# Nanobody mutations against a DUF3887 domain-containing protein

The target is a DUF3887 domain-containing protein from an unclassified Rhodanobacter.

Target sequence: MSSKLLDDLDHGQYAAAGADFDTKMKVLTPERLQSFWEKLPERWGALGARDNARLVQKDGNDIVVTPLHFGDKVANAVVVCTPAGQISGFHVFLQP

Starting nanobody, numbered sequentially along the chain: EVQLVESGGGLVQAGGSLRLSCVASGITISNHLLAWYRQPPGNERDWVATIARGTTYYADSVKGRFTVSRDNAKNTLYLQMNSLEPEDTATYYCWDIDEVIWGQGTLVTVSS

Modelled complex:
Amino acid sequence: MSSKLLDDLDHGQYAAAGADFDTKMKVLTPERLQSFWEKLPERWGALGARDNARLVQKDGNDIVVTPLHFGDKVANAVVVCTPAGQISGFHVFLQP
Amino acid sequence: EVQLVESGGGLVQAGGSLRLSCVASGITISNHLLAWYRQPPGNERDWVATIARGTTYYADSVKGRFTVSRDNAKNTLYLQMNSLEPEDTATYYCWDIDEVIWGQGTLVTVSS
Repeated sequence: MSSKLLDDLDHGQYAAAGADFDTKMKVLTPERLQSFWEKLPERWGALGARDNARLVQKDGNDIVVTPLHFGDKVANAVVVCTPAGQISGFHVFLQP
Repeated sequence: EVQLVESGGGLVQAGGSLRLSCVASGITISNHLLAWYRQPPGNERDWVATIARGTTYYADSVKGRFTVSRDNAKNTLYLQMNSLEPEDTATYYCWDIDEVIWGQGTLVTVSS
């Protein structure tokens, strides 16, 4: 689920990236996802490798954390997945 | 320069209230997707609340206690926090999702 979201974003498939969003997540329209995704390398540097994802279980949800390399910086892409198979959260934060 | 600046944090007793402010400069936030996140000491950042135009969303842990709002005339995002619990202790960040920018944060400490 999380790797599909990131793969869709990498390939410019913004409508497909949002296909599994729950209702509140649909505020991230394909246009917003495109703008968000394209702004990351403008802010942080060219997008490079992904590191291995790690799984954290919290409050019945799976939280998948994938480190992304942007030039010299590393950011955590955090995807929250419900038991029903929907994405209920998506954030990207720079590591300290 | 584009900045978000949080304020209103502090020490408060359990059961108390605080109102956080996030003032934007260098951009207009009136139609932006905005959110509050918090980072408890030693933990990852957690989502708190999101506002999209007139629609608001909350994490289950804060529903009924916190209210997010926006004052477009003041270019300011607010978080009203009521019935505070020690578990609400964290640095609170506002985030403009459309601009991919967040503030420096404001610390909230809730004593038992």

Every structure here, and every gain, loss or lack of change, is estimated by computation rather than measured.

## L33E + D98N

What happens when the nanobody takes L33E in CDR1 together with D98N in CDR3?

Prediction: The variant is a far poorer predicted binder than the starting sequence, which remains the working design. Nanobody L33 lies against target V27, L28 and R32, and D98 forms a salt bridge with R32. The variant cannot be placed reliably, so its contacts are unknown. A charge on a largely nonpolar patch and the loss of an ion pair are both plausible costs, but they cannot be separated.

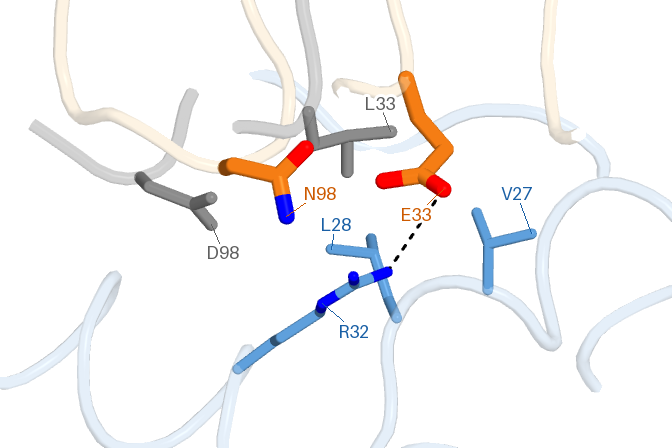
L33E + D98N near target V27, L28 and R32, with old side chains in gray, new ones in orange and target residues in blue. These views use one predicted model apiece and draw its polar contacts as dashes; a bond that most other predictions lack is treated as absent in the text.

## N31D + D98Y

How does N31D in CDR1 fare when paired with D98Y?

Prediction: Predicted affinity is much lower, and neither mutation is kept. In the working design both positions engage target R32, N31 through a backbone hydrogen bond and D98 through its charge. Tyrosine gives up that charge and adds bulk, which an aspartate at 31 may not offset. With no trustworthy model of the complex, either mutation could be responsible.

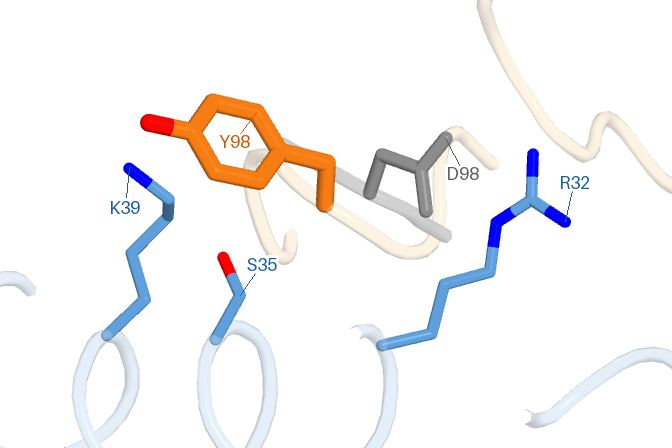
D98Y, with the variant laid onto the earlier design's pose, beside target R32, S35 and K39.

## A52D + Y57F

What do A52D and Y57F, both in CDR2, do together?

Prediction: The predicted effect is positive, and both enter the working design. Where A52 touched target V27, D52 forms a salt bridge with target R32. F57 rests against target K24 and V27 just as the tyrosine did. Elsewhere, nanobody Y37 loses its hydrogen bond to target H91, and V100 loses contact with target W44. The new ion pair is a plausible source of the gain, though this variant does not isolate it.

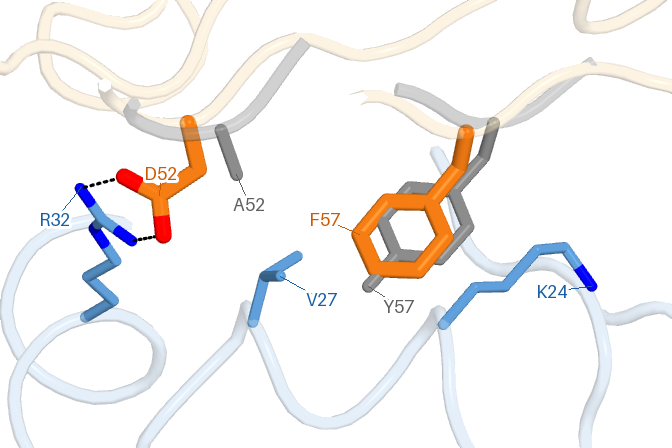
A52D + Y57F with target K24, V27 and R32.

## F57L

What is the effect of F57L, which replaces the CDR2 ring with a branched chain?

Prediction: This mutation is expected to hurt, so F57 stays. Leucine reaches the same target residues, K24 and V27, and the contacts alone do not explain the drop. A flat ring may cover the valine and the hydrocarbon stem of the lysine more fully.

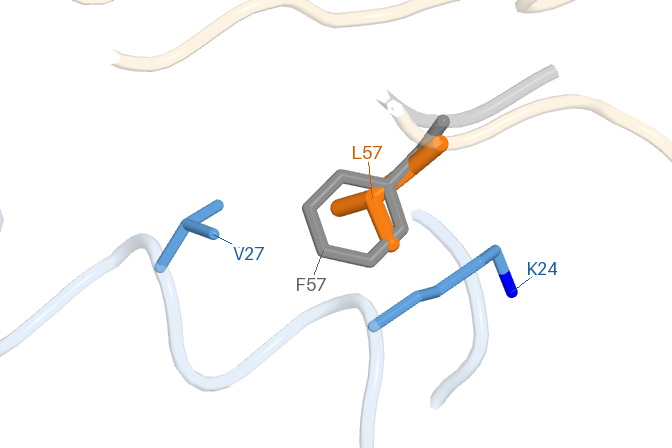
F57L next to target K24 and V27.

## H32Y

How does the nanobody respond to H32Y in CDR1?

Prediction: It becomes a poorer predicted binder, and H32 is retained. The histidine only grazes target R32, and tyrosine finds no lasting partner. Changes appear in CDR3 instead: W95 gains contact with target F36, I97 settles against target L28 and F36, and D98 loses its salt bridge to R32. The larger ring may shift the neighboring loops, but the net cost has no clear cause.

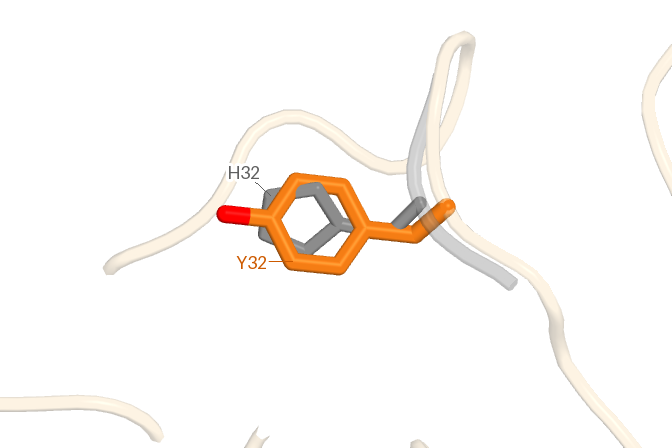
H32Y, with no target residue close enough to be drawn.

## L33P

What does L33P do in CDR1?

Prediction: The predicted effect is strongly negative, and the working design keeps leucine. No dependable binding pose emerges. Proline lacks the reach that lets L33 cover target V27, L28 and R32, and it also restricts the backbone and removes an amide hydrogen. Lost packing, a distorted loop or both could account for the result.

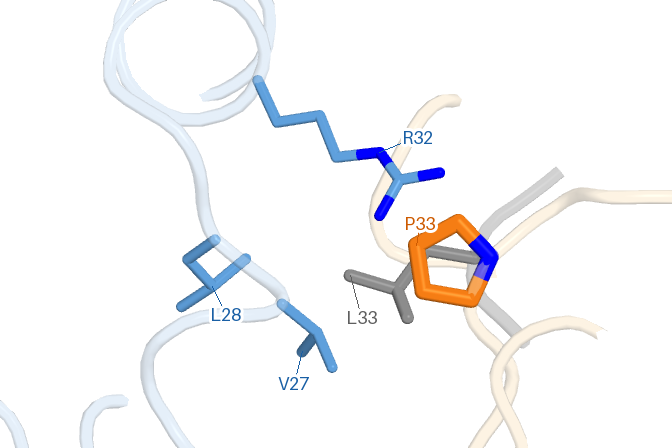
L33P with target V27, L28 and R32.

## I97W

What follows from placing a large aromatic side chain in CDR3 with I97W?

Prediction: Predicted affinity is much higher, and W97 joins the working design. Isoleucine only brushes target L28 and F36, whereas tryptophan presses against both and extends to F90. The broad indole probably fills a hydrophobic space that was underused.

Its neighbors adjust as well. Nanobody W95 trades target F93 for F36, while framework W102 leaves target W44, meets F93 and hydrogen-bonds to the backbone of V92. The salt bridge from D98 to target R32 disappears, so that pair is evidently dispensable in this setting.

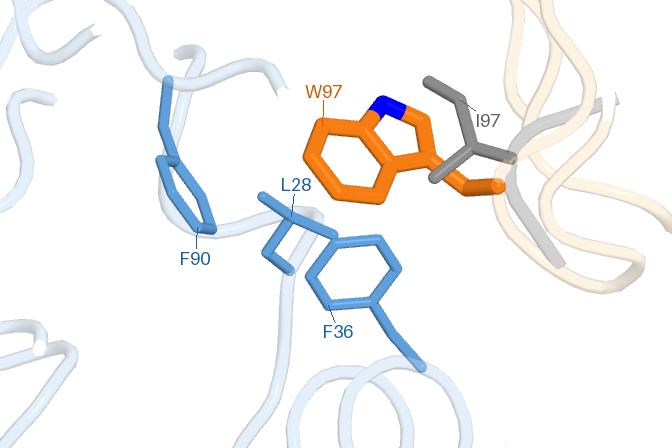
I97W among target L28, F36 and F90.

## G54S

Does G54S in CDR2 make a difference?

Prediction: Predicted affinity is about the same, and G54 stays. Neither glycine nor serine keeps up a contact with the target. The loop seems to accept a small polar side chain here without gaining anything from it.

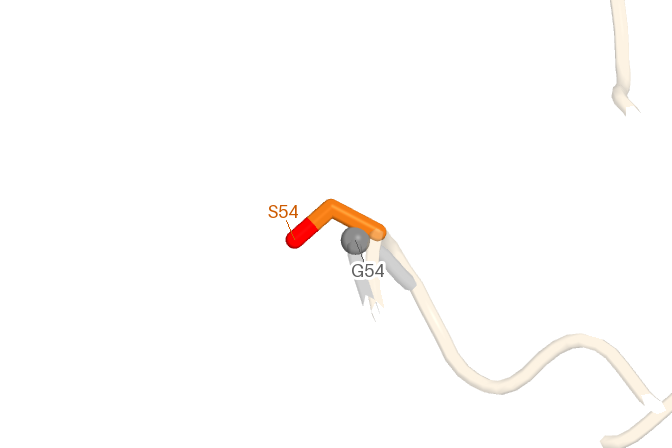
G54S, with no target residue near enough to show.

## W97F

How does W97F, a smaller ring in CDR3, compare?

Prediction: The variant is inferior by the computed score and is set aside. Phenylalanine keeps target L28 and F36 and picks up R32, but no longer reaches F90. Nanobody D98 regains its salt bridge to R32 and V100 returns to target W44, while nanobody L33 loses target L28. The shorter reach may matter in this background, although so many shifts make the cause uncertain.

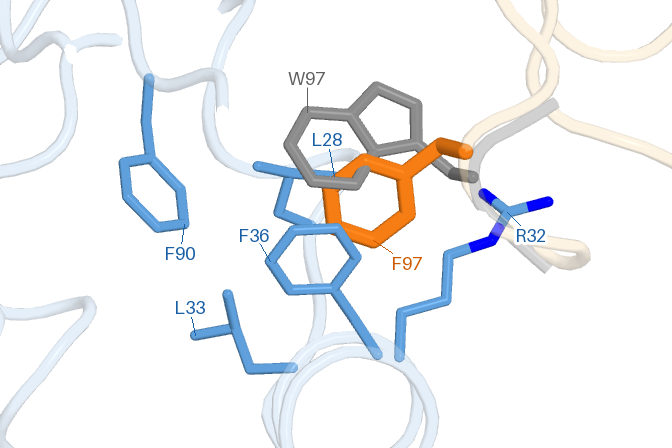
W97F with target L28, R32, L33, F36 and F90.

## F57Y + W97F

What if F57Y in CDR2 accompanies W97F?

Prediction: The predicted effect is roughly neutral, so the working design keeps F57 and W97. Y57 touches target K24 but not V27. F97 again exchanges F90 for R32, with the same shifts at nanobody L33, D98 and V100. This time N31 also makes a backbone hydrogen bond to target R32, which might offset the smaller ring. The cost of W97F therefore appears to depend on its surroundings.

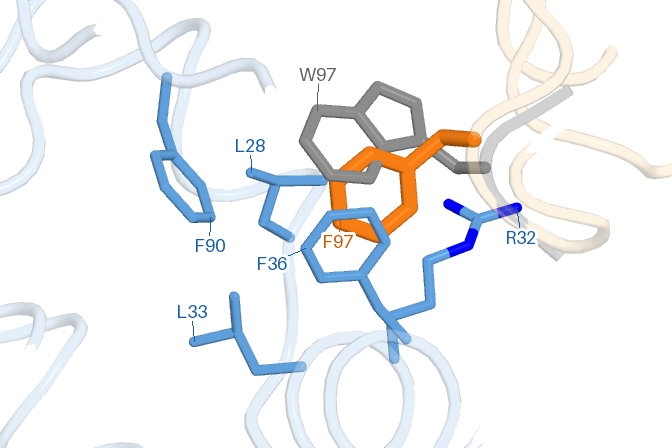
W97F in the double variant, with target L28, R32, L33, F36 and F90.

## R53G

What comes of removing a CDR2 side chain with R53G?

Prediction: The variant is a better predicted binder and becomes the working design. Position 53 has no persistent contact with the target before or after, so contacts do not explain the gain. One possibility is that it helps to remove a positive charge next to D52, which pairs with target R32. Glycine might also let the loop turn more easily.

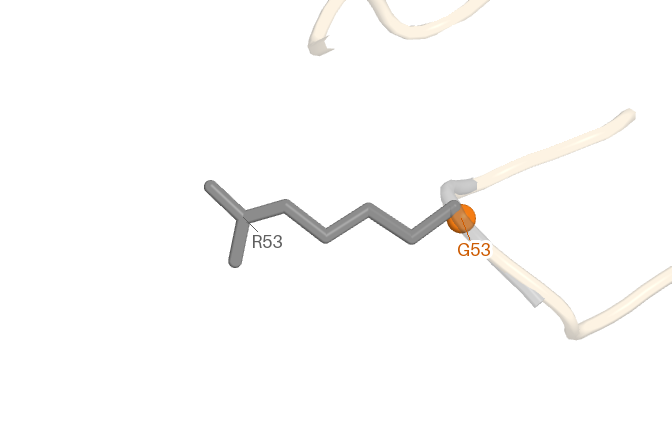
R53G, with no target residue within drawing range.

## F57G

What happens when F57G removes the side chain at position 57?

Prediction: Predicted affinity is lower, and F57 is retained. The phenylalanine's contacts with target K24 and V27 vanish, and glycine offers nothing in their place. As with leucine, the result suggests that this patch favors the cover of a ring.

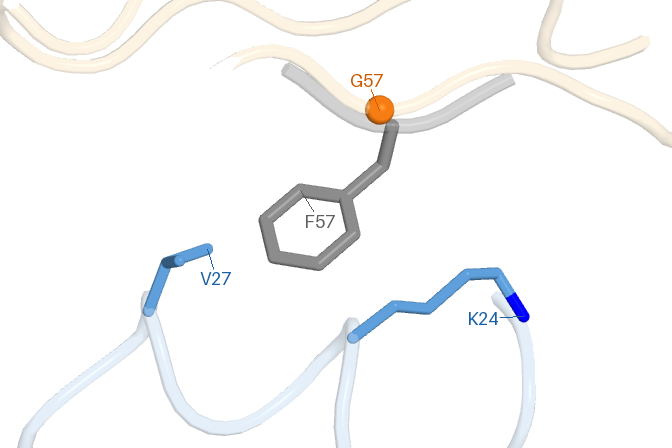
F57G beside target K24 and V27.

## E99D

How does E99D, which shortens an acidic side chain in CDR3, affect the design?

Prediction: The two designs are about level by the computed score, and E99 stays. Glutamate forms salt bridges with target K39 and R43, plus a backbone hydrogen bond to R43. Aspartate keeps only the hydrogen bond. The ion pairs may add little if they are exposed to water, or the retained negative charge may be enough near these basic residues.

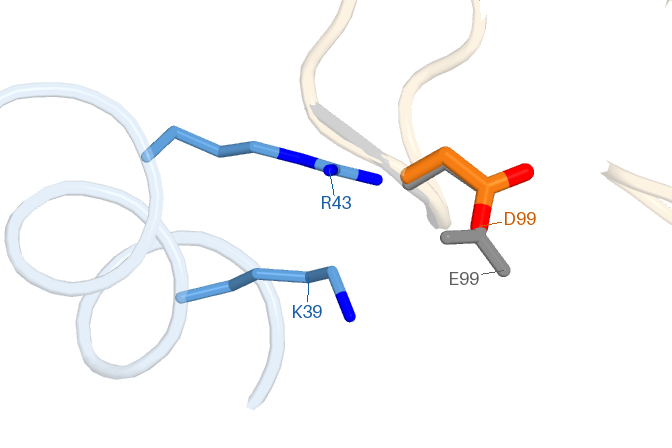
E99D with target K39 and R43.

## N31Y + V100I

What is the result of N31Y in CDR1 combined with V100I in CDR3?

Prediction: The pair is expected to hurt and is not carried forward. Tyrosine at 31, like the asparagine, only skims target R32. Isoleucine at 100 keeps the valine's contacts with target F36, K39 and L40 but exchanges R43 for W44, and nanobody D98 gains a backbone hydrogen bond to K39. These contacts show no obvious defect, and the loss cannot be assigned to either mutation.

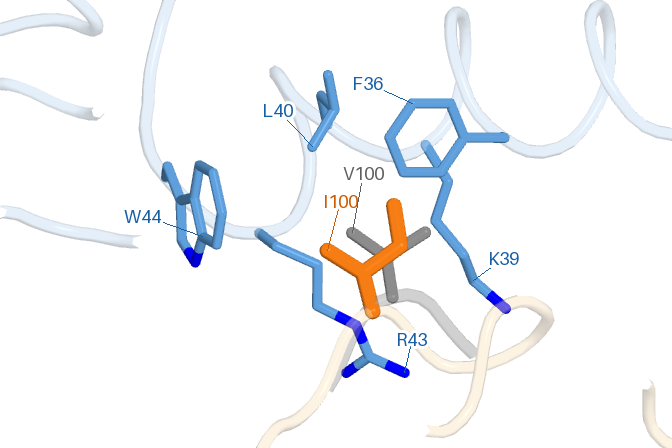
V100I among target F36, K39, L40, R43 and W44.

## L33Y

How does an aromatic side chain fare in CDR1 with L33Y?

Prediction: The variant is a much poorer predicted binder, so L33 remains. Tyrosine still meets target V27 and L28 but loses R32, and nanobody V100 loses target R43. The rigid ring may fit badly in a space that suits leucine, unsettling contacts as far away as CDR3.

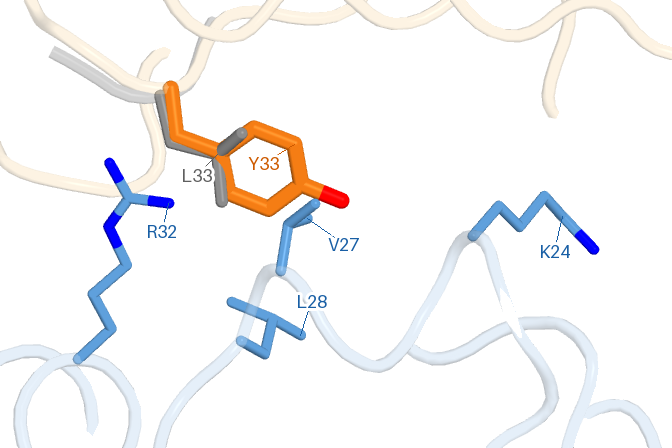
L33Y with target K24, V27, L28 and R32.

## L33M

And what about L33M, with its flexible, unbranched side chain?

Prediction: The predicted effect is negative, though less so than for tyrosine or proline, and leucine is kept. Methionine preserves the contacts with target V27, L28 and R32, while V100 again loses target R43. Taken together, the variants at 33 suggest that the site favors leucine's compact, branched shape, and that nonpolar character alone is insufficient.

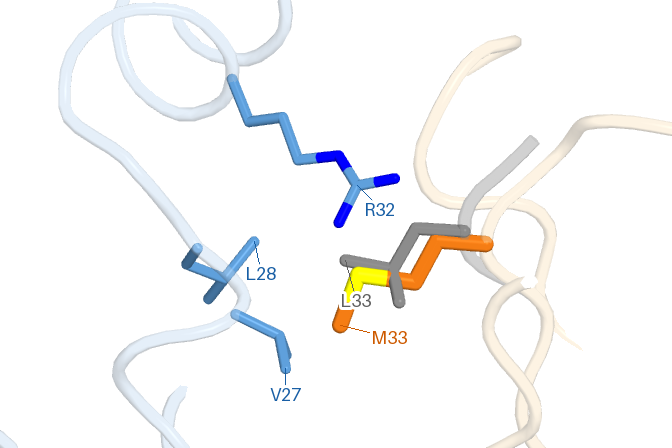
L33M against target V27, L28 and R32.

## F57Y

What does F57Y do on its own?

Prediction: Predicted affinity is essentially unchanged, and F57 stays. Both rings lie against target K24 and V27, so the hydroxyl seems to matter little. This also suggests that A52D supplied the earlier gain from A52D + Y57F, although the surrounding sequence has since changed.

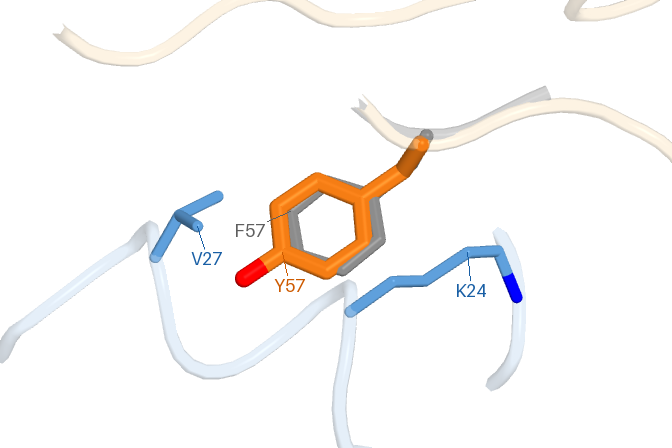
F57Y with target K24 and V27.

## F57P

How does F57P, a proline in CDR2, compare with the working design?

Prediction: It is inferior by the computed score and is not adopted. Proline still touches target K24 and V27, and new contacts appear. Nanobody R45 meets target H91, while Y58 makes a backbone hydrogen bond and D60 a salt bridge to target K24. These additions apparently do not make up for the missing aromatic ring, which fits the leucine and glycine results.

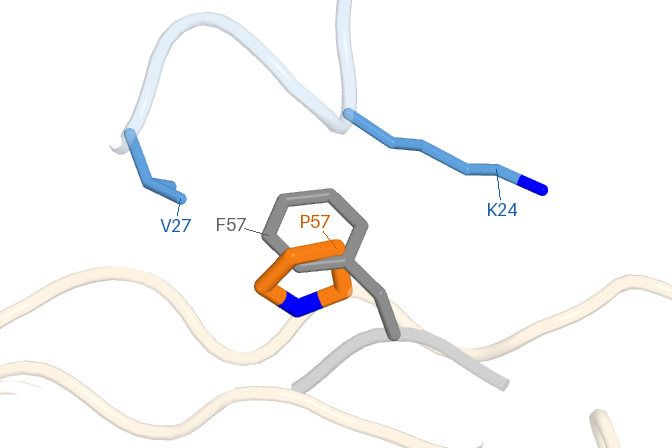
F57P near target K24 and V27.

## The final design

The best design overall carries A52D + R53G + Y57F + I97W. It is a far better predicted binder than the starting nanobody, and its interface is modelled with confidence.

Final sequence: EVQLVESGGGLVQAGGSLRLSCVASGITISNHLLAWYRQPPGNERDWVATIDGGTTFYADSVKGRFTVSRDNAKNTLYLQMNSLEPEDTATYYCWDWDEVIWGQGTLVTVSS

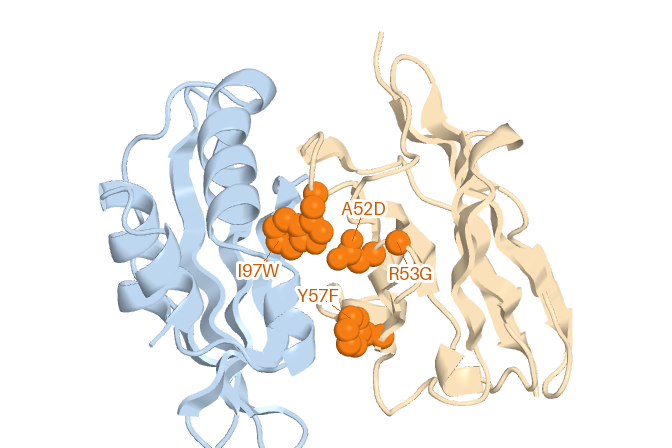
The whole final complex, with the target in pale blue, the nanobody in pale orange and the side chains that differ from the start as orange spheres.

## What this target wants from a binder

The predictions favor a well-fitted hydrophobic center. A large aromatic residue at nanobody position 97, preferably tryptophan, spans target L28, F36 and F90. Leucine at 33 covers target V27, L28 and R32, and either phenylalanine or tyrosine at 57 covers K24 and V27. Nanobody W95 and V100 add further packing around target F36.

Acidic side chains suit the target's basic residues, but their value varies. Aspartate at 52 is favored as a partner for target R32, while 99 accepts either acid near K39 and R43. Away from direct contact, glycine is preferred to arginine at 53, and 54 tolerates serine.

The framework also contributes in the model, though no variant tests it. Y37, R45 and W102 meet the target strand from H91 to F93, W47 lies against target K24, and E44 and D46 pair with target R54 and K58, respectively.

The predictions argue against proline, tyrosine or methionine at 33, leucine, glycine or proline at 57, and tyrosine at 32. L33E + D98N, N31D + D98Y and N31Y + V100I are disfavored as pairs. Added contacts do not by themselves raise predicted affinity, and side chains that match the shape of the nonpolar surface appear to count for more.